Q: What is the starting design, and how does it sit on its target, a helix-turn-helix transcriptional regulator from Streptomyces?

Target: MSPSLLSQRDAAAVCGVSRSTIRRRRDAGRFPNAVQDGVLGWLIPEDDLRAAGLQLSRSAVPAGRIEAD

Starting nanobody: QVQLQESGGGLVQAGGSLRLSCTVSGRTSENYVDGWFRQAAGKGREFVAAMRGSNGKTYHTDSVKGRFTISKDSAKNTMYLQMNSLKPEDTAVYYCAHGEYYYSGGYYTFDYNWGQGTQVTVSS

The predicted pose of the binder on its target:
């Protein structure tokens, strides 16, 4: 299983669906390896998105710093 | 590669205390969150507490506020979870976690690394 995860907002964008679609599928148990992080929010593995039948836009592996908080 | 080593789990009577330790090595980003999750038998892994690396701000789930305290010793690359007033409901495997995040291509990607887990058992 890939350790790479996306926020619900970014999962929606990458999959081309609404944020509410992602949330509803998560609530229905379609993303069994999702993590609810108290700081970072809900994080959904890319593999779970694919297993649920969603298609992801390919993304580059990031190399730079990202703003915290 | 990020590596995590937990210690400090065990058996304790209700009302007792334990301190868990986690040594984190191999960080690849300044943007990270270190924390603790737990998994009770037959349940999913749940968030317990975390500390954001950039500012040291701490977060605790409601059921442990006032009883559990997360802290760190930056010189030792070690994070701690002080667990006081333990209840049988706190029985679980506790996992140290290291989440790094980065932005590329218009979105954030998160990489989570987990320790092996340490059993905490609270007897009534």
């Amino acid at each position: 299983m890939s350790p790479s995860l996306l926020s619900q907002r970014d999962a929606a964008a990458v999959c081309g669906v609404s944020r509410s679609t992602i949330r509803r599928r998560r609530d229905a148990g379609r993303f069994p390896n999702a993590v609810q992080d108290g700081v970072l929010g809900w994080l959904i593995p890319e593999d779970d998105l694919r297993a649920a039948g969603l298609q992801l836009s390919r993304s580059a592996v990031p190399a730079g710093r990202i703003e915290a908080d | 590669q990020v590596q995590l080593q937990e210690s400090g789990g065990g058996l304790v009577q209700a009302g007792g205390s334990l301190r868990l330790s986690c040594t984190v090595s191999g960080r690849t980003s300044e943007n990270y969150v270190d924390g603790w999750f737990r998994q009770a038998a037959g349940k999913g892994r749940e968030f317990v507490a975390a500390m954001r690396g950039s500012n040291g701000k701490t977060y605790h789930t409601d059921s442990v506020k006032g009883r559990f305290t997360i802290s760190k010793d930056s010189a030792k690359n070690t994070m701690y979870l002080q667990m006081n007033s333990l209840k049988p409901e706190d029985t679980a495997v506790y996992y140290c976690a290291h989440g790094e995040y980065y932005y590329s291509g218009g979105y954030y990607t998160f990489d989570y690394n987990w320790g092996q887990g340490t059993q905490v058992t609270v007897s009534s």

A: The model finds no convincing placement for it. All structures and outcomes here are computed, so real binding may differ. Numbering runs sequentially along each chain, not by an antibody scheme. Every swap is in the nanobody, and each design is built on and compared with the reference, the best so far.

Q: What does Phe110Tyr do in CDR3?

A: It leaves predicted binding about the same. The ring gains a hydroxyl, but neither version settles on the target, so the start remains the reference.

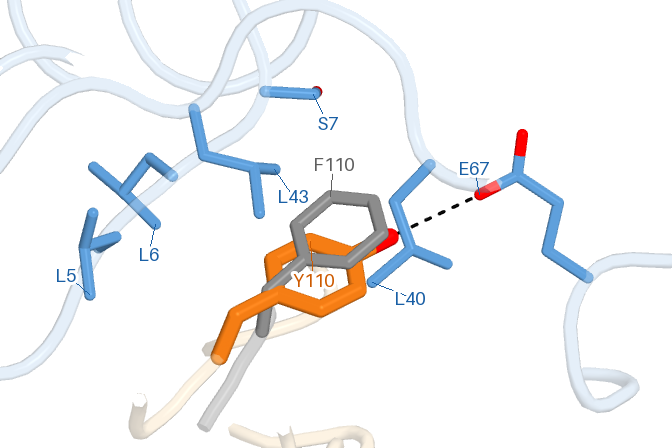
Phe110Tyr near target Leu5, Leu40 and Leu43, with the old side chain gray, the new orange and target residues blue. In every panel, a dashed line is a polar contact in that particular model; some don't hold up in repeat predictions, and the text doesn't count them.

Q: And Ser29Gly + Glu30Asp + Val33Tyr in CDR1?

A: This is a poorer predicted binder. With the placement still uncertain, no contacts explain why.

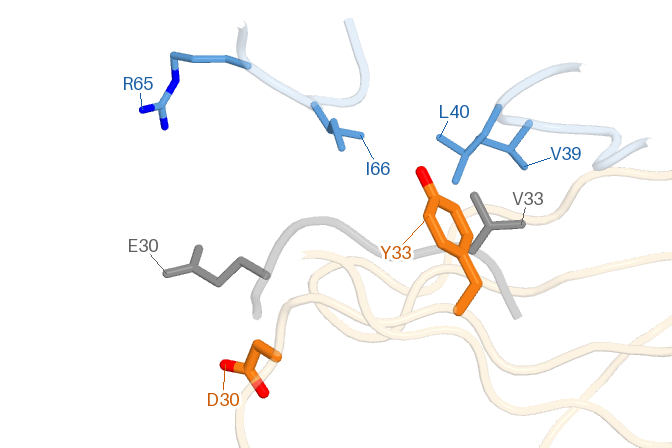
Val33Tyr and Glu30Asp with target Val39, Leu40 and Arg65.

Q: How about Ser54Phe + Tyr101Thr?

A: The predicted binder is poorer. CDR2 gains an aromatic ring and CDR3 loses one, but without a reliable pose the cause is unclear.

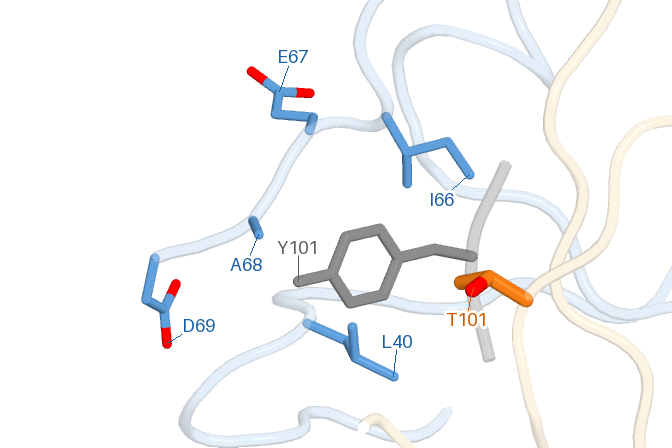
Tyr101Thr with target Leu40 and Ile66.

Q: What about Thr109Ile in CDR3?

A: It makes a better predicted binder and becomes the reference. The nanobody now finds a pose, with Ile109 grazing target Ser4, Leu5, Leu6 and Arg58. Replacing a hydroxyl with hydrocarbon while keeping the branched shape plausibly suits those leucines.

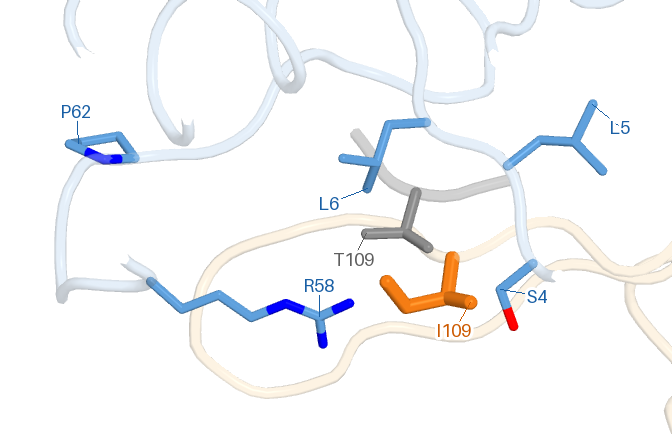
Thr109Ile beside target Ser4, Leu5 and Leu6.

Q: How does Tyr103Thr + Phe110Arg fare?

A: It is a far poorer predicted binder, and the pose dissolves. In the reference, Tyr103 rests on target Ala63, while Phe110 forms a backbone-to-backbone hydrogen bond with target Leu5 and packs against Leu5, Leu6, Leu40, Leu43 and Ile66. That greasy patch probably resists a charge, though either swap could contribute.

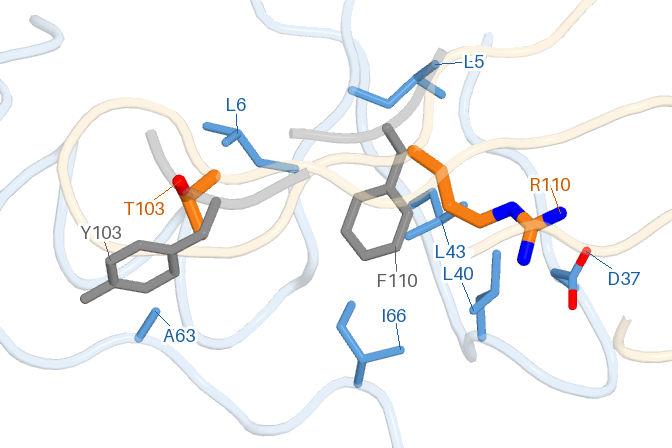
Phe110Arg and Tyr103Thr, laid onto the earlier pose, with target Leu5, Leu43 and Ala63.

Q: And Val33Tyr + Phe110Tyr + Asp111Glu?

A: The result is a better predicted binder, so all three carry forward. Tyr110 keeps the backbone bond and packing on target Leu5, Leu40 and Leu43, and Glu111 bonds to target Ser4 as aspartate did. Tyr33 only brushes target Leu40, where valine packed on Val39 and Leu40. These contacts don't explain the gain.

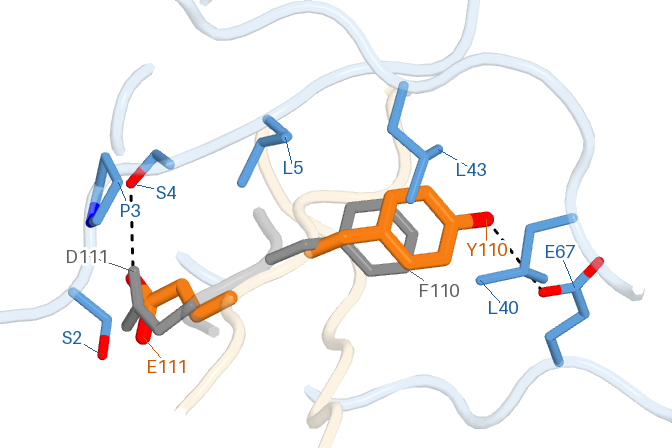
Phe110Tyr and Asp111Glu with target Ser4, Leu5 and Leu43.

Q: What does Ile109Ala do?

A: It gives a poorer predicted binder. Ile109 packs on target Ser4, and with alanine the pose becomes uncertain. A lone methyl is probably too small to support this edge of the interface.

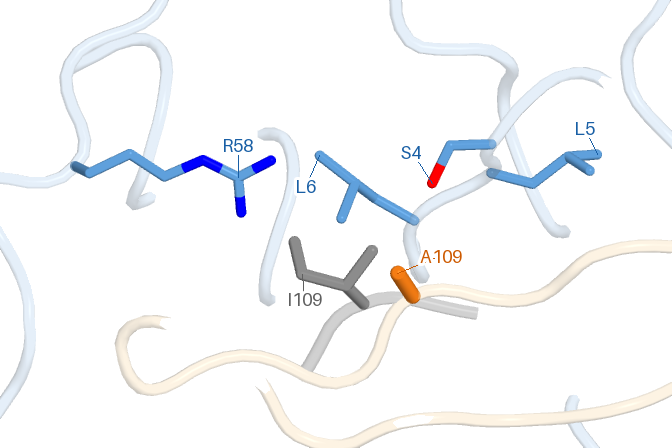
Ile109Ala near target Ser4 and Leu6.

Q: What comes of Ser104Ile + Tyr107Asn + Tyr112Pro?

A: A much poorer predicted binder, with no dependable pose. Ser104 has no steady contact to lose, but Tyr107 covers target Leu6, Asp10 and Val14. Tyr112 packs on target Val35 and Leu43, hydrogen-bonds to Asp37 and reaches Ser2 through its backbone. Proline removes that ring and constrains the backbone, a plausible but unisolated cause.

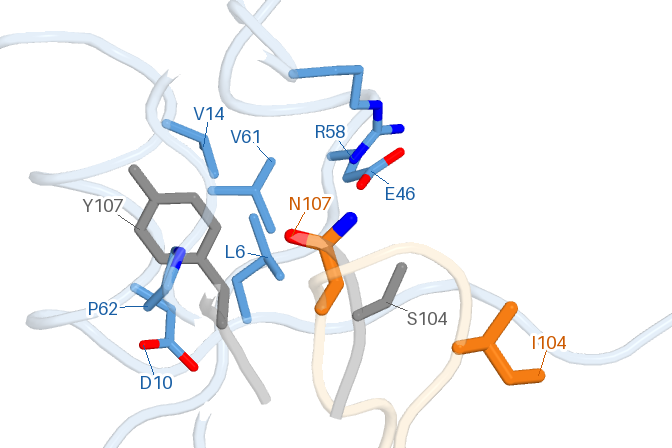
Tyr107Asn and Ser104Ile with target Leu6, Asp10 and Val14.

Q: And Asn31Met in CDR1?

A: The design is a poorer predicted binder. Neither residue touches the target steadily, so contacts offer no reason.

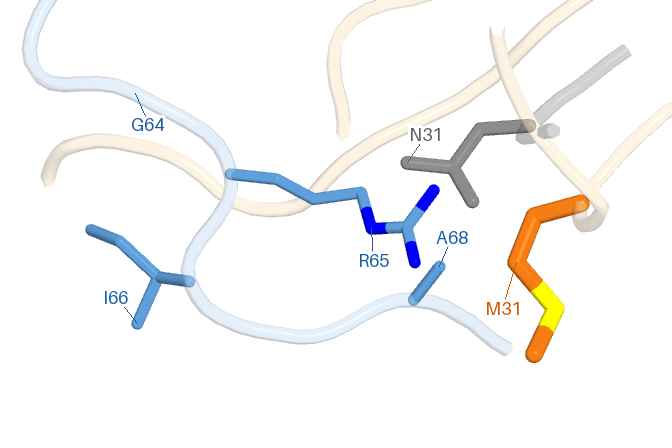
Asn31Met with target Gly64, Arg65 and Ile66.

Q: How about Ser104Asp + Tyr108Phe + Tyr110Leu?

A: This predicted binder is far poorer and loses its placement. Gone are Tyr108's backbone bond to target Asp10, its packing on Ile66, and Tyr110's hold on the target leucines. Leucine may fill that patch less well than a ring, but the other swaps cloud the inference.

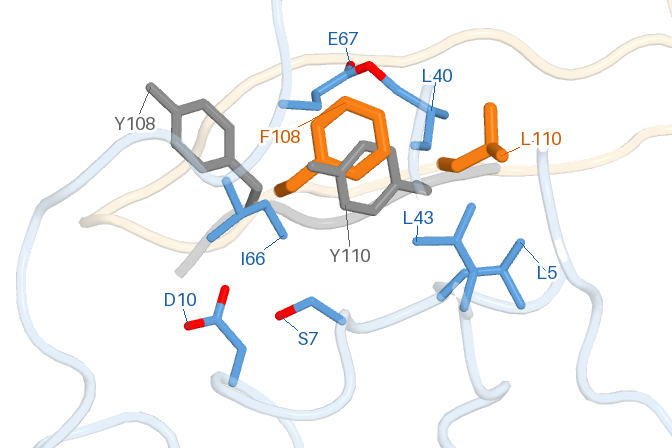
Tyr110Leu and Tyr108Phe with target Leu5, Asp10 and Leu43.

Q: What happens with Arg52Met + Ser54Lys + Gly99Leu?

A: They yield a far better predicted binder, the new reference. In CDR2, Arg52's faint contact with target Glu67 and Asp69 gives way to Met52 brushing target Val39, while Lys54 makes no steady contact. In CDR3, Leu99 adds packing on target Leu40, and Tyr112 gains target Leu5. More nonpolar contact may explain it, though no swap earns the credit alone.

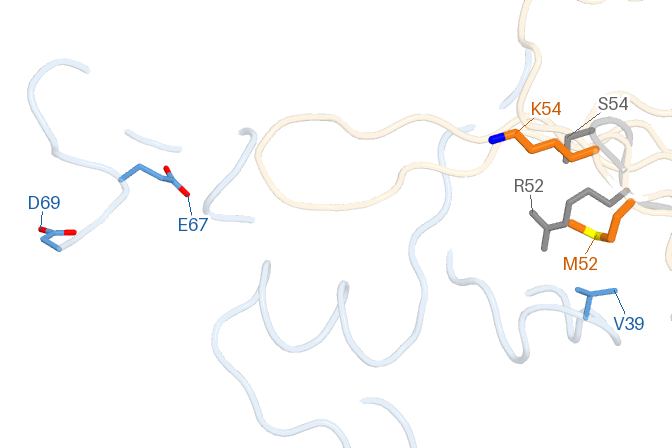
Arg52Met and Ser54Lys with target Val39, Glu67 and Asp69.

Q: And Tyr33His + Tyr107Glu + Tyr110Ser?

A: That is a far poorer predicted binder, although the pose survives. His33 keeps the hydrogen bond Tyr33 now makes to target Asp37. Glu107 still touches target Asp10, Val14 and Arg58, but brings like charges together at Asp10. Ser110 retains the backbone bond yet packs only on target Leu43. Repulsion and lost packing may both count.

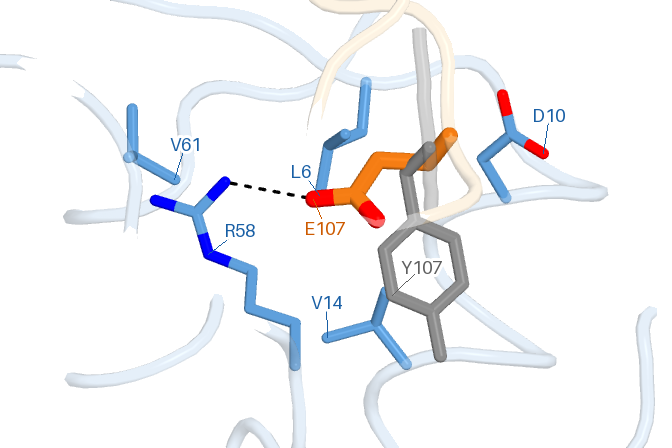
Tyr107Glu near target Asp10, Val14 and Arg58, with the old binder laid onto the new pose.

Q: What about Tyr59Phe + Tyr107Leu + Tyr108Ser?

A: It is an equally good predicted binder, roughly, and the reference stays. Phe59 in CDR2 still packs on target Val39, Leu107 keeps target Asp10 and Val14 while losing Arg58, and Ser108 preserves the backbone bond to Asp10. These tyrosines therefore seem replaceable.

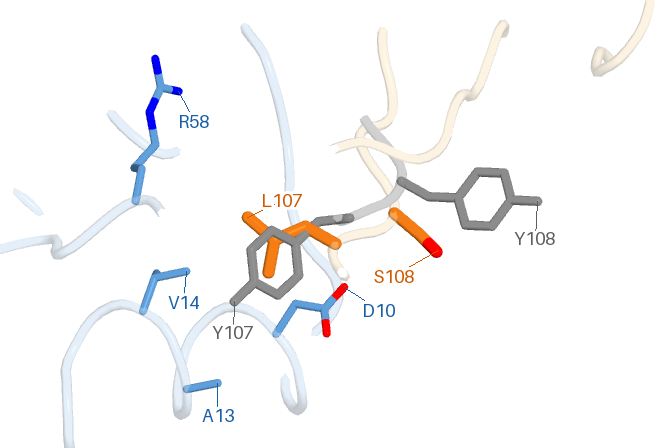
Tyr107Leu and Tyr108Ser beside target Asp10 and Val14.

Q: What does Tyr110Asn do by itself?

A: It makes a poorer predicted binder. Asparagine keeps the backbone bond and adds another hydrogen bond to target Leu5's backbone, but gives up packing on target Leu6 and Leu40. The extra bond apparently cannot replace the ring.

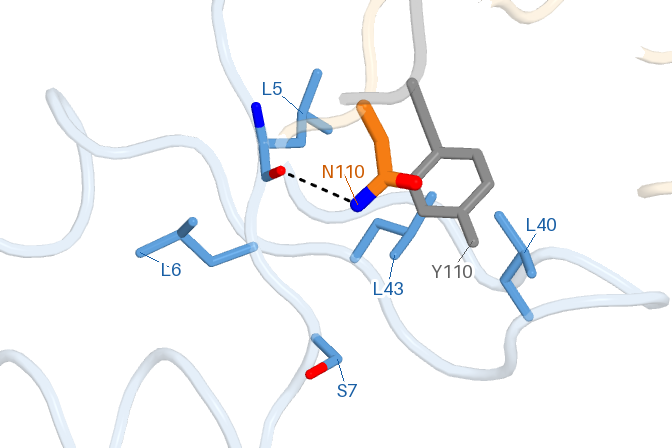
Tyr110Asn among target Leu5, Leu6, Leu40 and Leu43.

Q: And Gly53Trp + Asn55Gly in CDR2?

A: A better predicted binder results and takes over as the reference. Neither position touches the target steadily, before or after. Elsewhere, Tyr32 gains packing on target Leu40 and Met52 on Val39, while Leu99 loses Leu40 and Tyr110 loses packing on Leu5. The effect may be indirect, through loop shape.

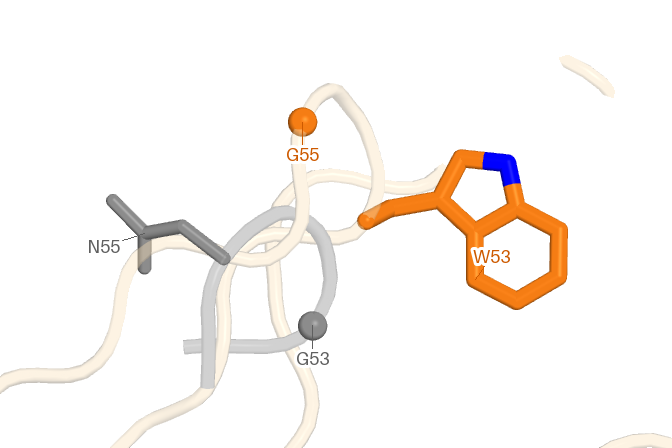
Gly53Trp and Asn55Gly, with no target residue close enough to draw.

Q: How does Tyr103Arg + Tyr112His do?

A: It is a much poorer predicted binder. Tyr103 lies against target Gly64 and Arg65, whereas arginine merely skims Ile66 and Glu67. His112 keeps the bonds to target Ser2 and Asp37 but loses packing on Val35 and Leu43, and Glu111's bond to target Ser4 disappears. Both rings may matter for the surface they cover.

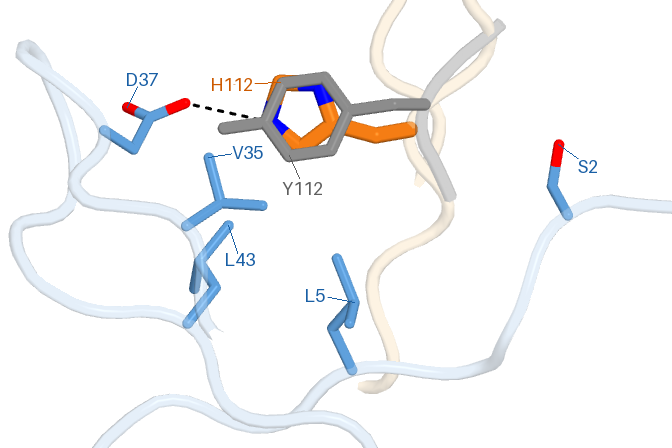
Tyr112His with target Ser2, Val35, Asp37 and Leu43.

Q: And Tyr110Arg alone?

A: The predicted binder is far poorer, with no reliable pose. Tyrosine packs on target Leu40 and Leu43 and bonds to Leu5's backbone. This isolated swap supports the idea that the leucine patch tolerates charge badly.

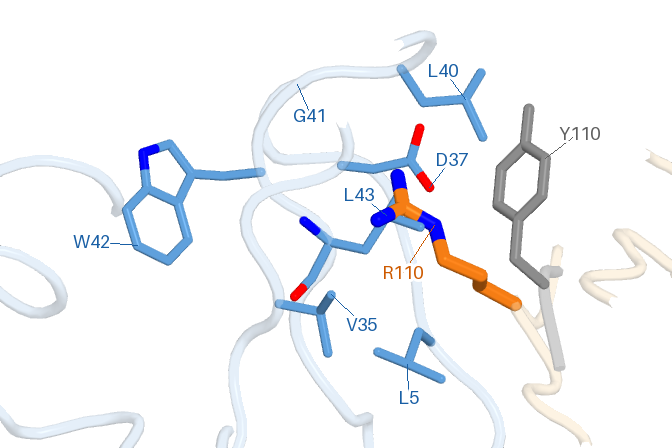
Tyr110Arg, laid onto the earlier pose, near target Leu5, Leu40 and Leu43.

Q: What about Tyr33Thr?

A: It gives a poorer predicted binder. Tyr33 hydrogen-bonds to target Asp37 and packs on Asp37 and Val39, while threonine, probably too short, makes no steady contact. Neighboring Tyr32 also lets go of target Leu40.

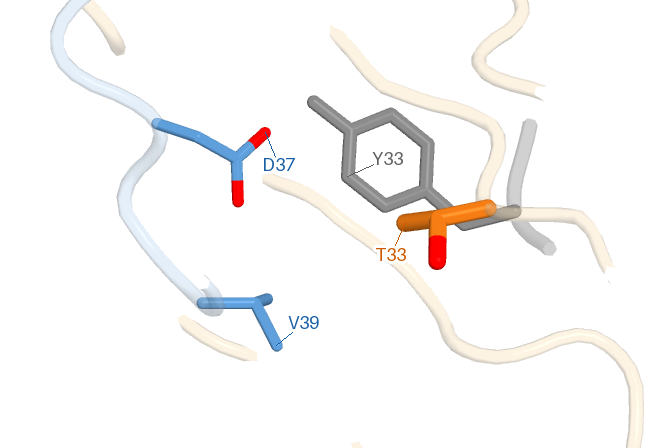
Tyr33Thr beside target Asp37 and Val39.

Q: And Met52Asp + Ile109Thr?

A: This too is a poorer predicted binder. Asp52 loses methionine's packing on target Val39, and Thr109 only grazes target Ser4 and Leu6, where isoleucine packs. Tyr33's bond to target Asp37 also goes. Both positions seem to prefer nonpolar side chains, though only 109 has single swaps to support that.

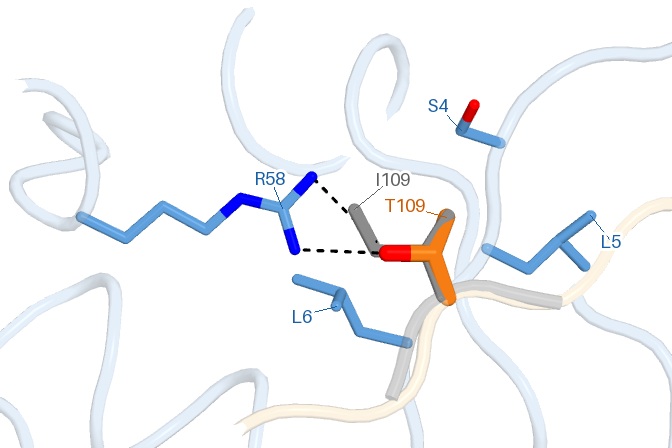
Ile109Thr beside target Ser4, Leu5 and Leu6.

Q: Which design is best overall?

A: The one carrying Val33Tyr + Arg52Met + Gly53Trp + Ser54Lys + Asn55Gly + Gly99Leu + Thr109Ile + Phe110Tyr + Asp111Glu. It is a far better predicted binder than the start, with a confidently modelled interface.

Its sequence: QVQLQESGGGLVQAGGSLRLSCTVSGRTSENYYDGWFRQAAGKGREFVAAMMWKGGKTYHTDSVKGRFTISKDSAKNTMYLQMNSLKPEDTAVYYCAHLEYYYSGGYYIYEYNWGQGTQVTVSS

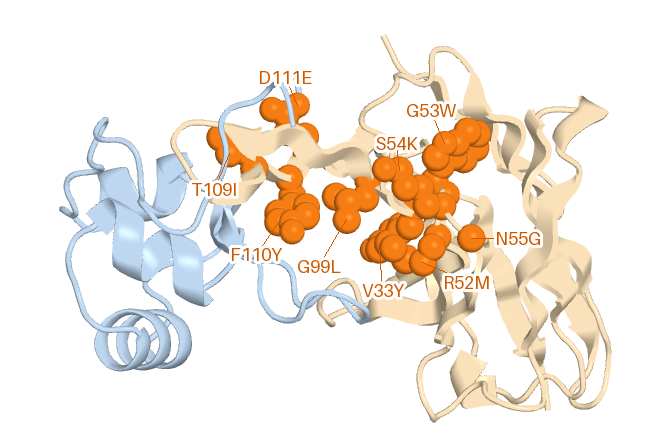
The final complex, with the target pale blue, the nanobody pale orange and side chains that differ from the start as orange spheres.

Q: What does this target want from a binder?

A: The predictions favor a CDR3 that covers its nonpolar surface and bonds to its N-terminal stretch. That means an aromatic ring at 110 over target Leu40 and Leu43, with the backbone paired to Leu5, and isoleucine at 109 against target Ser4 and Leu6. Tyr112 spans target Leu5, Val35 and Leu43 and bonds to Asp37, while an acidic residue at 111 bonds to target Ser4. Tyr103 rests on target Gly64 and Arg65, and tyrosine or leucine at 107 meets Asp10 and Val14.

Around the target's loop from Val35 to Leu40, the favored arrangement has Tyr33 reaching Asp37, Met52 and a ring at 59 on Val39, and Tyr32 on Leu40, backed by the nanobody's framework Phe37 and Phe47.

The predictions disfavor charged or small polar residues at 110 and shorter side chains at 33 and 109. Less certainly, since they appear only in combinations, they disfavor acids at 52 and 107 and replacing Tyr103 or Tyr112. Keeping hydrogen bonds while giving up packing is generally not enough.